The starting design was a 120-residue nanobody, modelled against a largely helical surface of a DUF222 domain-containing protein from Streptomyces.

Target sequence: MNTTTRALNQAEILVLIDAVLGWDLNGPGLPEPEIALGMVEDLTAYGRIAAGTLCTLCLSIPAHSAAGHGAQATLSEASRRLYLPPPHVTRRAVAHRAQNLARLCRALFRATAQVEEQARIARHTSQHVAQEGTPG

Starting nanobody: QVQLQESGGGLVQPGGSLRLSCAASGSISSNNLVGWYRQTPGNQRELVATIGSEGSTLYADSLKGRFTISRENAENTVYLQMNSLKPEDTAIYYCKYALRRWPISYDSYWGQGTQVTVSS

Predicted starting complex, target first:
């Protein structure tokens, strides 16, 4: 009845991303499939939240800015990769999925940072224009 | 400390069904991952099915479609529904809980096992 699964915060997700991307898919050190499945769940859940946040942040910048175009490309990829069917139950297949999701989460972080910077620039430009009047 | 109790095993005819249960007690973290494994004499334990804390499931390819893993989080219990059982499914079935300590660290606990025998 009470489902109390705790989502990872950003600091925890970054630790997870680094660890997952450090795996050698051809090496002997891959985690057991159920452990890697948990990481796939974490990255998927975080990625979905991050994609929603990015979508909302894009409302605060010009749609045709470089950051806006980059965010839309990343969101398009996220909409596909966050809803793939389950991988095969092998260590390699689940680890590979986790690595692909980790790369997506990193792309979402990068796109978010670019949108936030563009939003800061847009606010600064608007404040500058208001102080000096309408530029010609 | 975590204790696991498997139940639901027994003797069944080919084509029959069994439902295994794995009830966990003690200090159970909310982010736990559960696998069912089986073992025949002289062989390593093999993963049969696993379920994540958010309900994602994986199944061994050879067993897909006959077995279903599910969980009841309010009772800290995981089930394995086994249908269309065959003699080659005869094994000791073990549940394994992996409890999250940190984003990349898990503590694993094994049950004592429950015997499943499929015999004409």
């Amino acid at each position: 009845m009470n489902t109390t699964t705790r989502a990872l915060n950003q600091a925890e997700i970054l630790v997870l991303i680094d660890a997952v991307l450090g795996w050698d898919l051809n090496g002997p050190g891959l985690p057991e499939p159920e452990i890697a499945l948990g990481m796939v769940e974490d990255l998927t859940a975080y990625g979905r939240i991050a994609a929603g946040t990015l979508c909302t942040l894009c409302l605060s910048i010009p749609a045709h800015s470089a950051a806006g175009h980059g965010a839309q490309a990343t969101l398009s990829e996220a909409s596909r990769r966050l809803y793939l069917p389950p991988p095969h139950v092998t260590r390699r297949a689940v680890a590979h999925r986790a690595q692909n999701l980790a790369r997506l989460c990193r792309a979402l972080f990068r796109a978010t940072a670019q949108v936030e910077e563009q939003a800061r620039i847009a606010r600064h430009t608007s404040q500058h224009v208001a102080q000096e009047g309408t530029p010609g | 400390q975590v204790q696991l109790q498997e139940s639901g095993g027994g003797l069944v005819q080919p084509g029959g069904s069994l439902r295994l249960s794995c009830a966990a007690s003690g200090s159970i973290s909310s982010n736990n991952l559960v696998g069912w494994y089986r073992q025949t004499p002289g062989n390593q334990r093999e993963l049969v099915a696993t379920i994540g804390s958010e309900g994602s499931t994986l199944y061994a390819d050879s067993l897909k479609g006959r077995f279903t893993i599910s969980r009841e989080n309010a009772e800290n219990t995981v089930y394995l529904q086994m249908n269309s059982l065959k003699p080659e499914d005869t094994a000791i079935y073990y549940c394994k809980y992996a409890l999250r300590r940190w984003p990349i660290s898990y503590d694993s606990y094994w049950g004592q096992g429950t015997q499943v025998t499929v015999s004409s």

Residues are numbered sequentially along each chain, not by an antibody convention. All structures and binding changes were computed rather than measured, with outcomes reflecting how a model rated each variant's interface.

In CDR1, S30 and N31 hydrogen bonded to the backbone of the target's N-terminal loop, while L33 lay against target E34, I35 and G38. The CDR2 backbone, from S53 to S56, gathered around target E41, and the nanobody's L58 rested among target L37, P86, P87 and V89. Framework residue Y37 hydrogen bonded to target E34. In CDR3, K96 and R100 formed salt bridges with target E34 and D42, respectively, and I104 covered a hydrophobic patch made of target L16, A19 and M39.

Each design was made from, and compared with, the best nanobody so far, called the parent sequence.

## Design 1: positions 59 and 103

Changing Y to A at position 59 and P to F at position 103 was predicted to weaken binding. In CDR2, either residue at 59 only grazed target V89. In CDR3, F103 kept proline's contact with target E12 and added V15, but I104 lost target A19 and S30 lost its hydrogen bond to target T4. The ring may have shifted the loop, though either substitution could have been responsible.

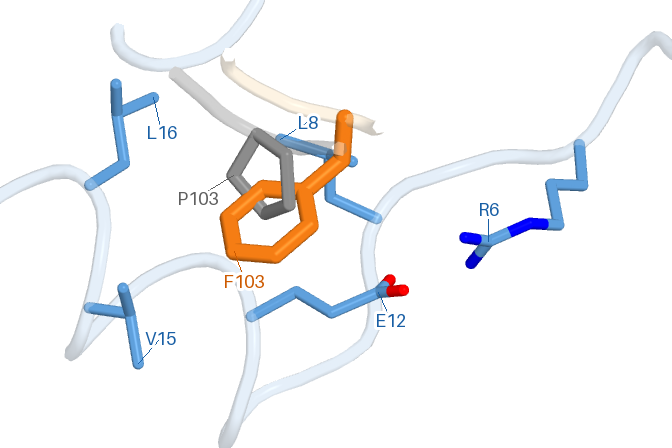
P to F at position 103 near target E12, V15 and L16, with the old side chain in gray, the new one in orange and target residues in blue. Dashes in these pictures mark polar contacts in a single prediction; only those that persist from model to model count as bonds in the text.

## Design 2: positions 59 and 100

With Y to L at position 59 and R to Y at position 100, the modelled interaction got much weaker. The nanobody could no longer be placed reliably, so its new contacts were unknown. Y59 had been marginal to the interface, whereas R100 had paired with target D42. Losing that salt bridge to a neutral tyrosine was a plausible cause, though not an isolated one.

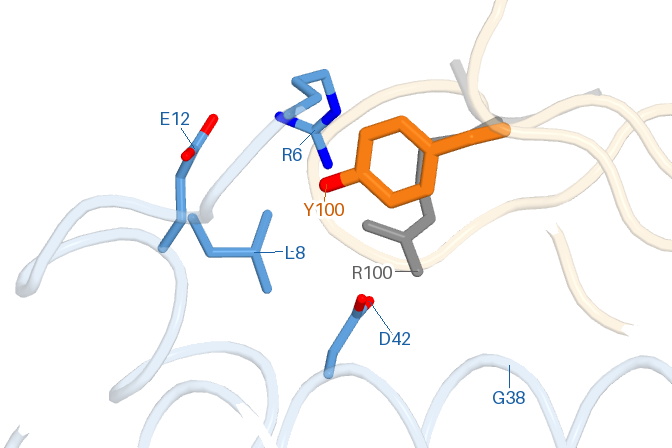
R to Y at position 100, with target R6, L8, E12, G38 and D42.

## Design 3: positions 58 and 103

The pairing of L to V at position 58 and P to R at position 103 was predicted to destabilize the complex severely, leaving no dependable pose. Valine may have been too short to reach the nonpolar target residues around L58. Arginine might seem a good partner for target E12, which P103 had touched, but removing proline could also have loosened CDR3.

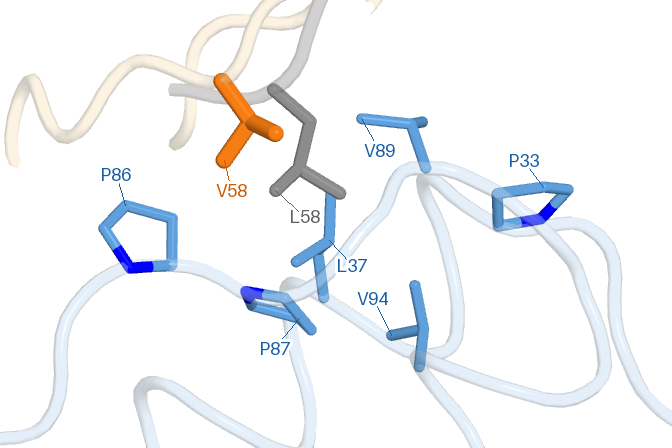
L to V at position 58, among target L37, P86, P87 and V89.

## Design 4: position 30

The substitution of S to G at position 30 left predicted binding about the same, and it was not kept. Serine had hydrogen bonded to the backbone of target T4, while glycine merely brushed T3 and T4. This CDR1 bond therefore seemed dispensable, which also made its loss an unlikely explanation for the first design.

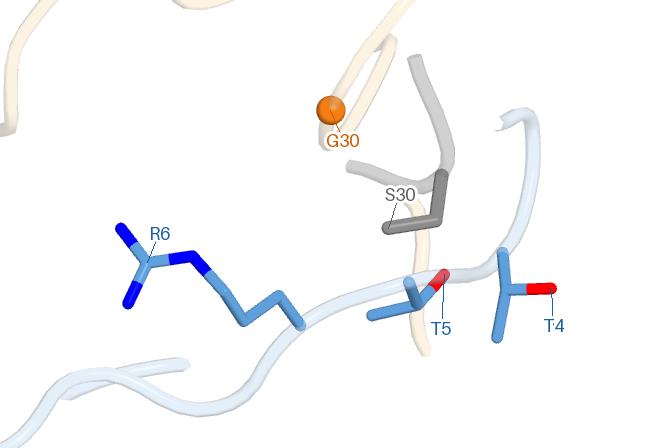
S to G at position 30, beside target T4, T5 and R6.

## Design 5: position 56

Going from S to T at position 56 made no appreciable difference to the modelled interaction. Threonine, which also carries a hydroxyl, preserved the hydrogen bonds to target E41 and the packing against L37. It additionally reached target P86, while the nanobody's S30 lost its bond to T4. The parent sequence stayed as it was.

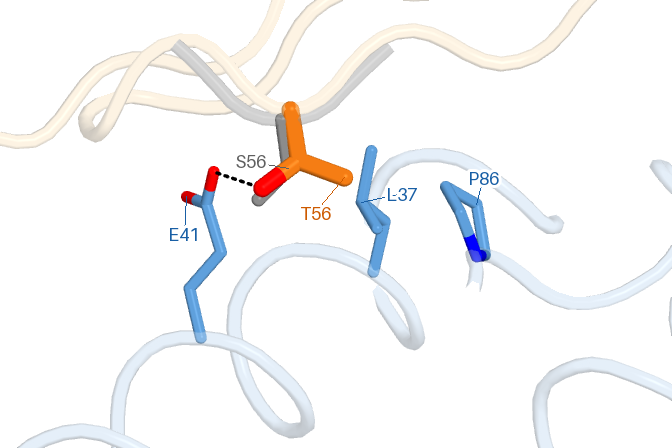
S to T at position 56, with target L37, E41 and P86.

## Design 6: positions 31 and 52

Together, N to E at position 31 and G to E at position 52 were predicted to diminish binding sharply. No trustworthy arrangement emerged. N31 had lain against target T5 and bonded to the backbone of R6, while G52 had sat just within reach of target L37 and E41. A glutamate at 52 could have crowded CDR2 and repelled E41, although the CDR1 change may also have contributed.

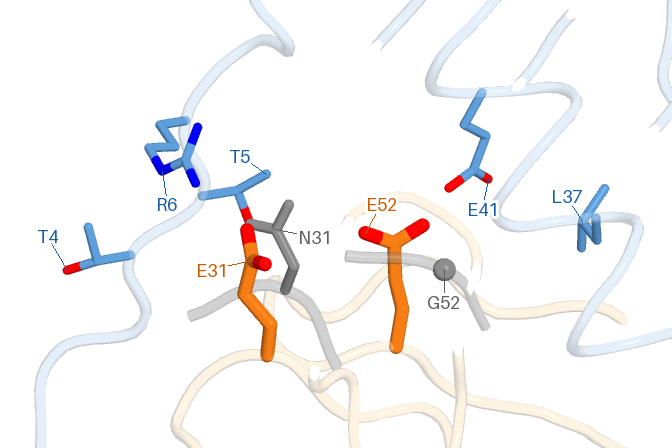
N to E at position 31 and G to E at position 52, with target T5, R6, L37 and E41.

## Design 7: positions 56 and 59

The modelled interaction got weaker with S to I at position 56 and Y to N at position 59. Isoleucine retained the packing against target L37 and E41 and the backbone hydrogen bond, but lost the side-chain bond to E41. N59, like tyrosine, hardly met target V89. Since threonine had been tolerated at 56, the missing hydroxyl was a reasonable suspect, without clearing position 59.

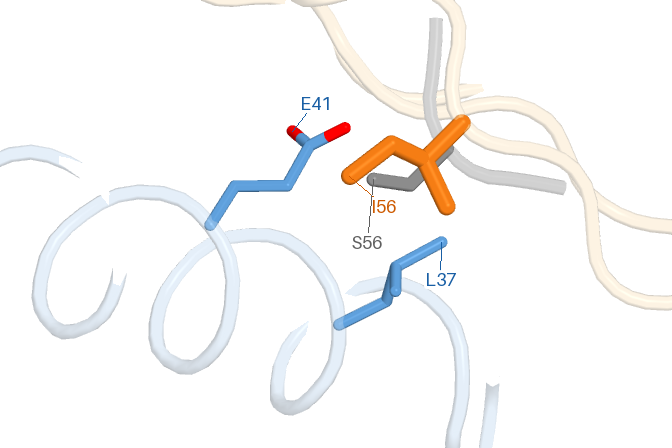
S to I at position 56, next to target L37 and E41.

## Design 8: position 100

On its own, R to S at position 100 was predicted to weaken binding greatly, and the nanobody's placement became uncertain. Short, neutral serine could not replace arginine's salt bridge with target D42. With no second substitution to share the blame, this suggested that a long, positively charged side chain mattered here, as the earlier tyrosine variant had hinted.

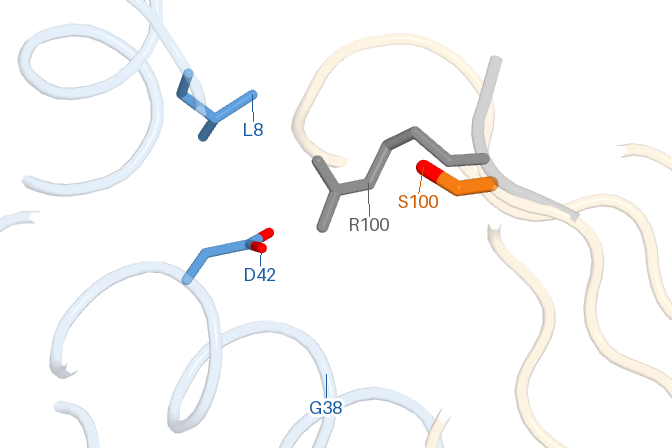
R to S at position 100, with target L8, G38 and D42.

## Design 9: position 57

Predicted binding was essentially unchanged by T to I at position 57, which was not carried forward. Both side chains made only glancing contact with target P86. Although its CDR2 neighbours were well engaged, this position apparently offered a more hydrophobic residue little to rest against.

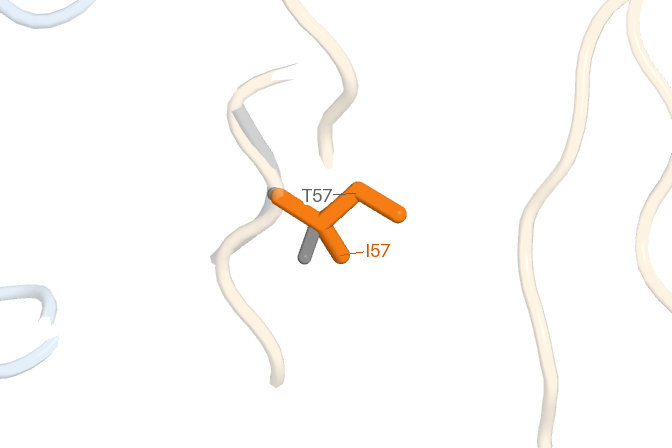
T to I at position 57, with no target residue near enough to be drawn.

## Design 10: positions 31 and 104

Two substitutions, N to M at position 31 and I to M at position 104, were predicted to destabilize the complex. M31 gave up the packing on target T5 and the hydrogen bond to R6, and only skimmed R6 and L8. M104 still covered target L16, A19 and M39. The visible loss was thus in CDR1, though a more flexible side chain at 104 may have carried its own cost.

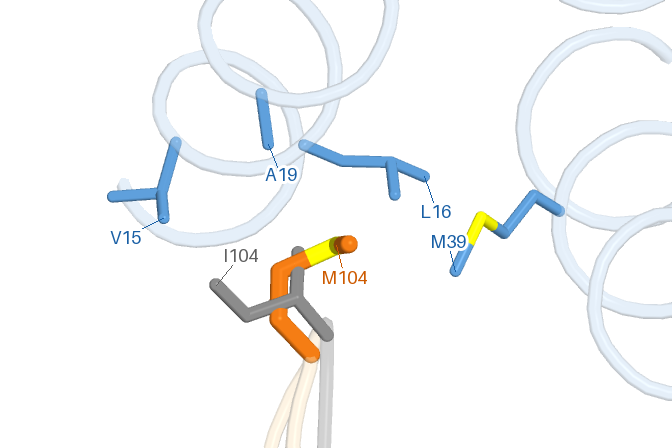
I to M at position 104, with target V15, L16, A19 and M39.

## Design 11: position 98

Changing A to F at position 98 was predicted to strengthen binding. Alanine at this CDR3 site had touched only target I35, whereas phenylalanine spread across E32, E34 and I35, probably filling unused space.

Its surroundings adjusted too. The nanobody's K96 moved its salt bridge from target E34 to E32, L47 took over from T50 in packing against E34, and W102 gained contact with target R6. This design became the parent sequence.

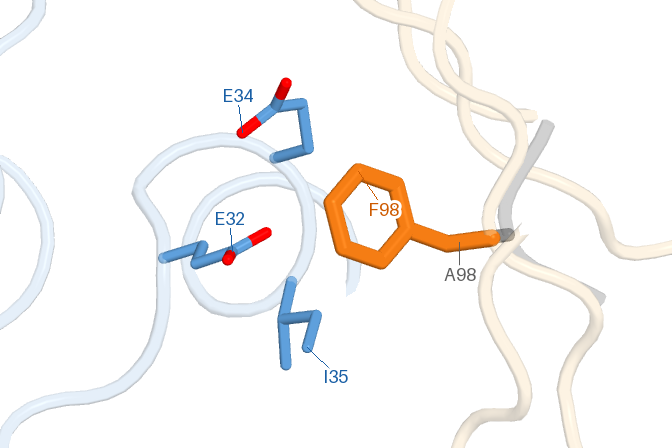
A to F at position 98, beside target E32, E34 and I35.

## Design 12: position 35

The modelled interaction became far weaker after G to R at position 35, with no reliable pose to inspect. This CDR1 glycine had lightly touched target E34, so a positive charge might have looked attractive. A likely obstacle was space, since the nanobody's L33, Y37, L47 and F98 already surrounded that glutamate.

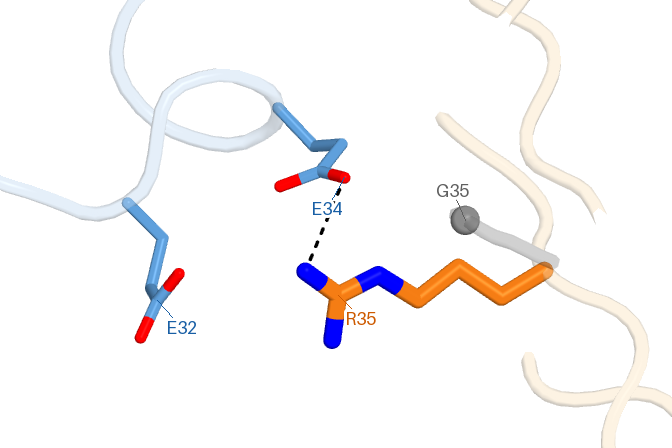
G to R at position 35, near target E32 and E34.

## Design 13: positions 35 and 51

Combining G to F at position 35 with I to P at position 51 was predicted to diminish binding drastically. The complex could not be modelled with confidence. The original residues had scarcely touched target E34 and L37, respectively, so lost contacts explained little. Bulk at 35 may again have been the problem, and proline could have distorted the strand leading into the CDR2 turn.

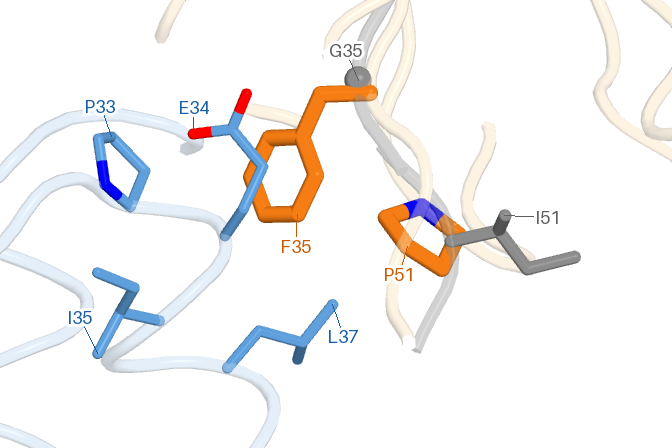
G to F at position 35 and I to P at position 51, laid onto the parent sequence's pose beside target P33, E34, I35 and L37.

## Design 14: positions 33 and 104

A design carrying L to G at position 33 and I to L at position 104 was predicted to destabilize the complex greatly. L33 had packed against target E34, I35 and G38, but glycine made no consistent contact. L104 kept target A19 while losing L16 and M39. Elsewhere, T50 regained target E34 and W102 lost target R6. Thinner packing at two sites probably explained the result, though their shares could not be separated.

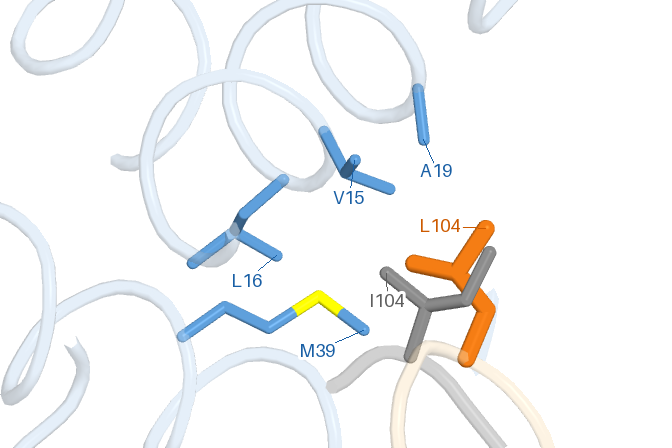
I to L at position 104, with target V15, L16, A19 and M39.

## Design 15: positions 54 and 100

Introducing E to L at position 54 and R to K at position 100 was predicted to boost binding. L54 kept the backbone hydrogen bond and packing with target E41, though not the contact E54 had made with target T5. K100 preserved the salt bridge to target D42.

Removing a negative charge beside E41 may have eased repulsion, but neither substitution was tested alone. Both joined F98 in the parent sequence.

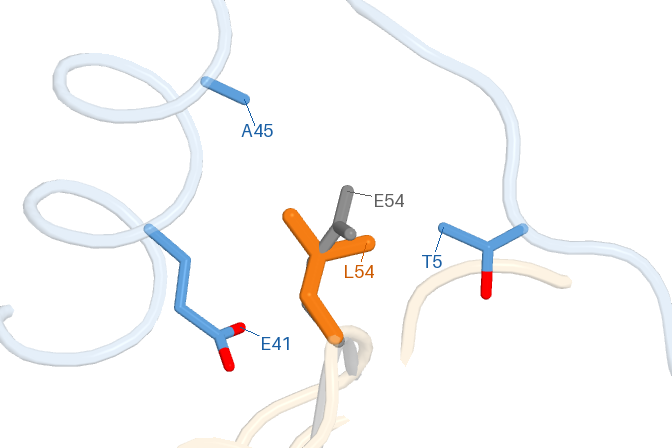
E to L at position 54, with target T5, E41 and A45.

## Design 16: position 106

With Y to F at position 106, the modelled interaction got weaker. The CDR3 ring still lay against target I35 and now reached M39 as well, but the nanobody's S30 and N31 lost their hydrogen bonds to the target backbone. Removing the hydroxyl may have altered how the whole nanobody sat, as the local contacts did not explain the decline.

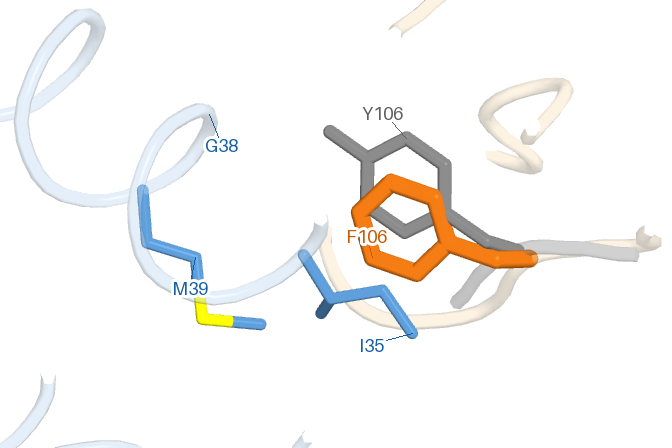
Y to F at position 106, near target I35, G38 and M39.

## Design 17: position 52

The single substitution of G to R at position 52 was predicted to weaken binding severely, and no credible pose remained. Glycine had sat at the start of the CDR2 turn, close to target L37 and E41. Designs with either charge here had now fared badly, which pointed to limited room or a need for glycine's backbone flexibility.

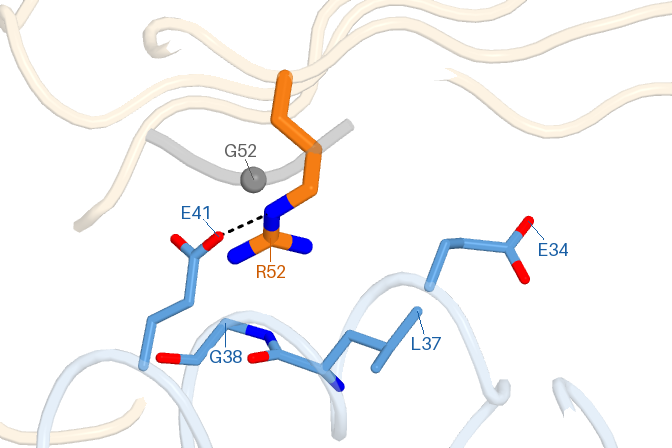
G to R at position 52, with target E34, L37, G38 and E41.

## Design 18: position 33

Changing L to V at position 33 was predicted to stabilize the complex. Valine kept the contact with target E34 but gave up I35 and G38, while the nanobody's S30 gained packing against target T3. The contacts alone did not explain the gain. Perhaps a compact, branched side chain let CDR1 settle while providing support that glycine could not. The substitution was kept.

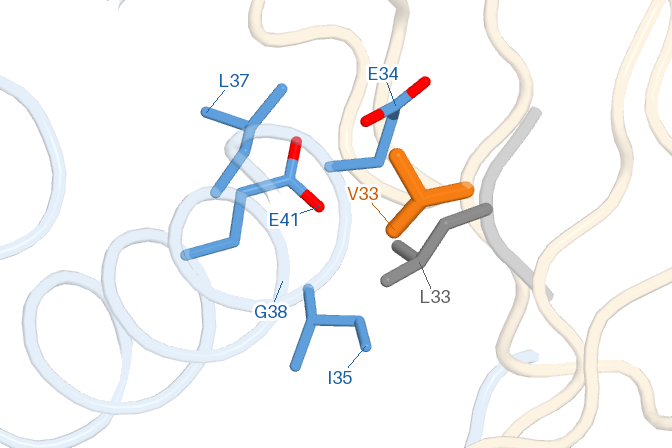
L to V at position 33, beside target E34, I35, L37 and G38.

## The final design

The best design overall carried L to V at position 33, E to L at position 54, A to F at position 98 and R to K at position 100. Its interface was modelled with confidence, and it was predicted to bind far more strongly than the starting nanobody.

Final nanobody: QVQLQESGGGLVQPGGSLRLSCAASGSISSNNVVGWYRQTPGNQRELVATIGSLGSTLYADSLKGRFTISRENAENTVYLQMNSLKPEDTAIYYCKYFLKRWPISYDSYWGQGTQVTVSS

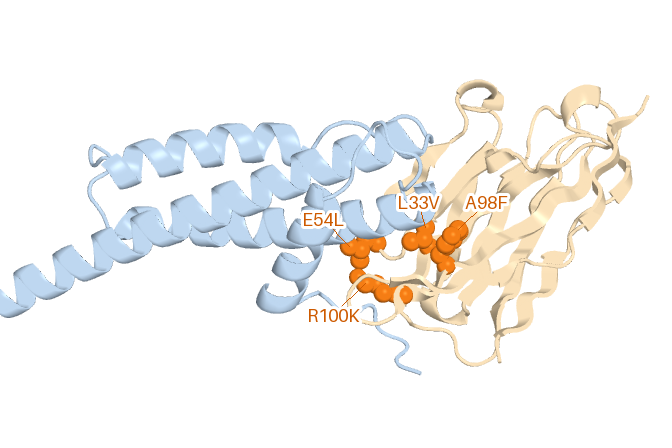
The whole final complex, with the target in pale blue, the nanobody in pale orange and the side chains that differ from the start as orange spheres.

## What this target wants

The predictions favored a binder fitted to the target's acidic stretch from E32 to D42. The clearest requirement was a positive side chain, lysine or arginine, at nanobody position 100 to meet target D42. Target E41 was held by the CDR2 backbone and a hydroxyl from serine or threonine at 56. Uncharged leucine at 54 appeared to suit it too, though only tested alongside K100. Around target E32 to I35, the models preferred phenylalanine at 98 and compact valine at 33, with the nanobody's Y37 and K96 supplying polar contacts.

The predictions also favored keeping tyrosine at 106. Less certainly, because the evidence came from paired substitutions, they supported N31 for bonding to the target backbone, L58 and I104 for covering its hydrophobic patches, and leaving Y59 and P103 alone. Positions 30 and 57 tolerated the changes tried without benefiting.

The changes to avoid, by these predictions, were neutralizing position 100, putting large side chains in place of the glycines at 35 and 52, and probably stripping position 33 of its side chain altogether.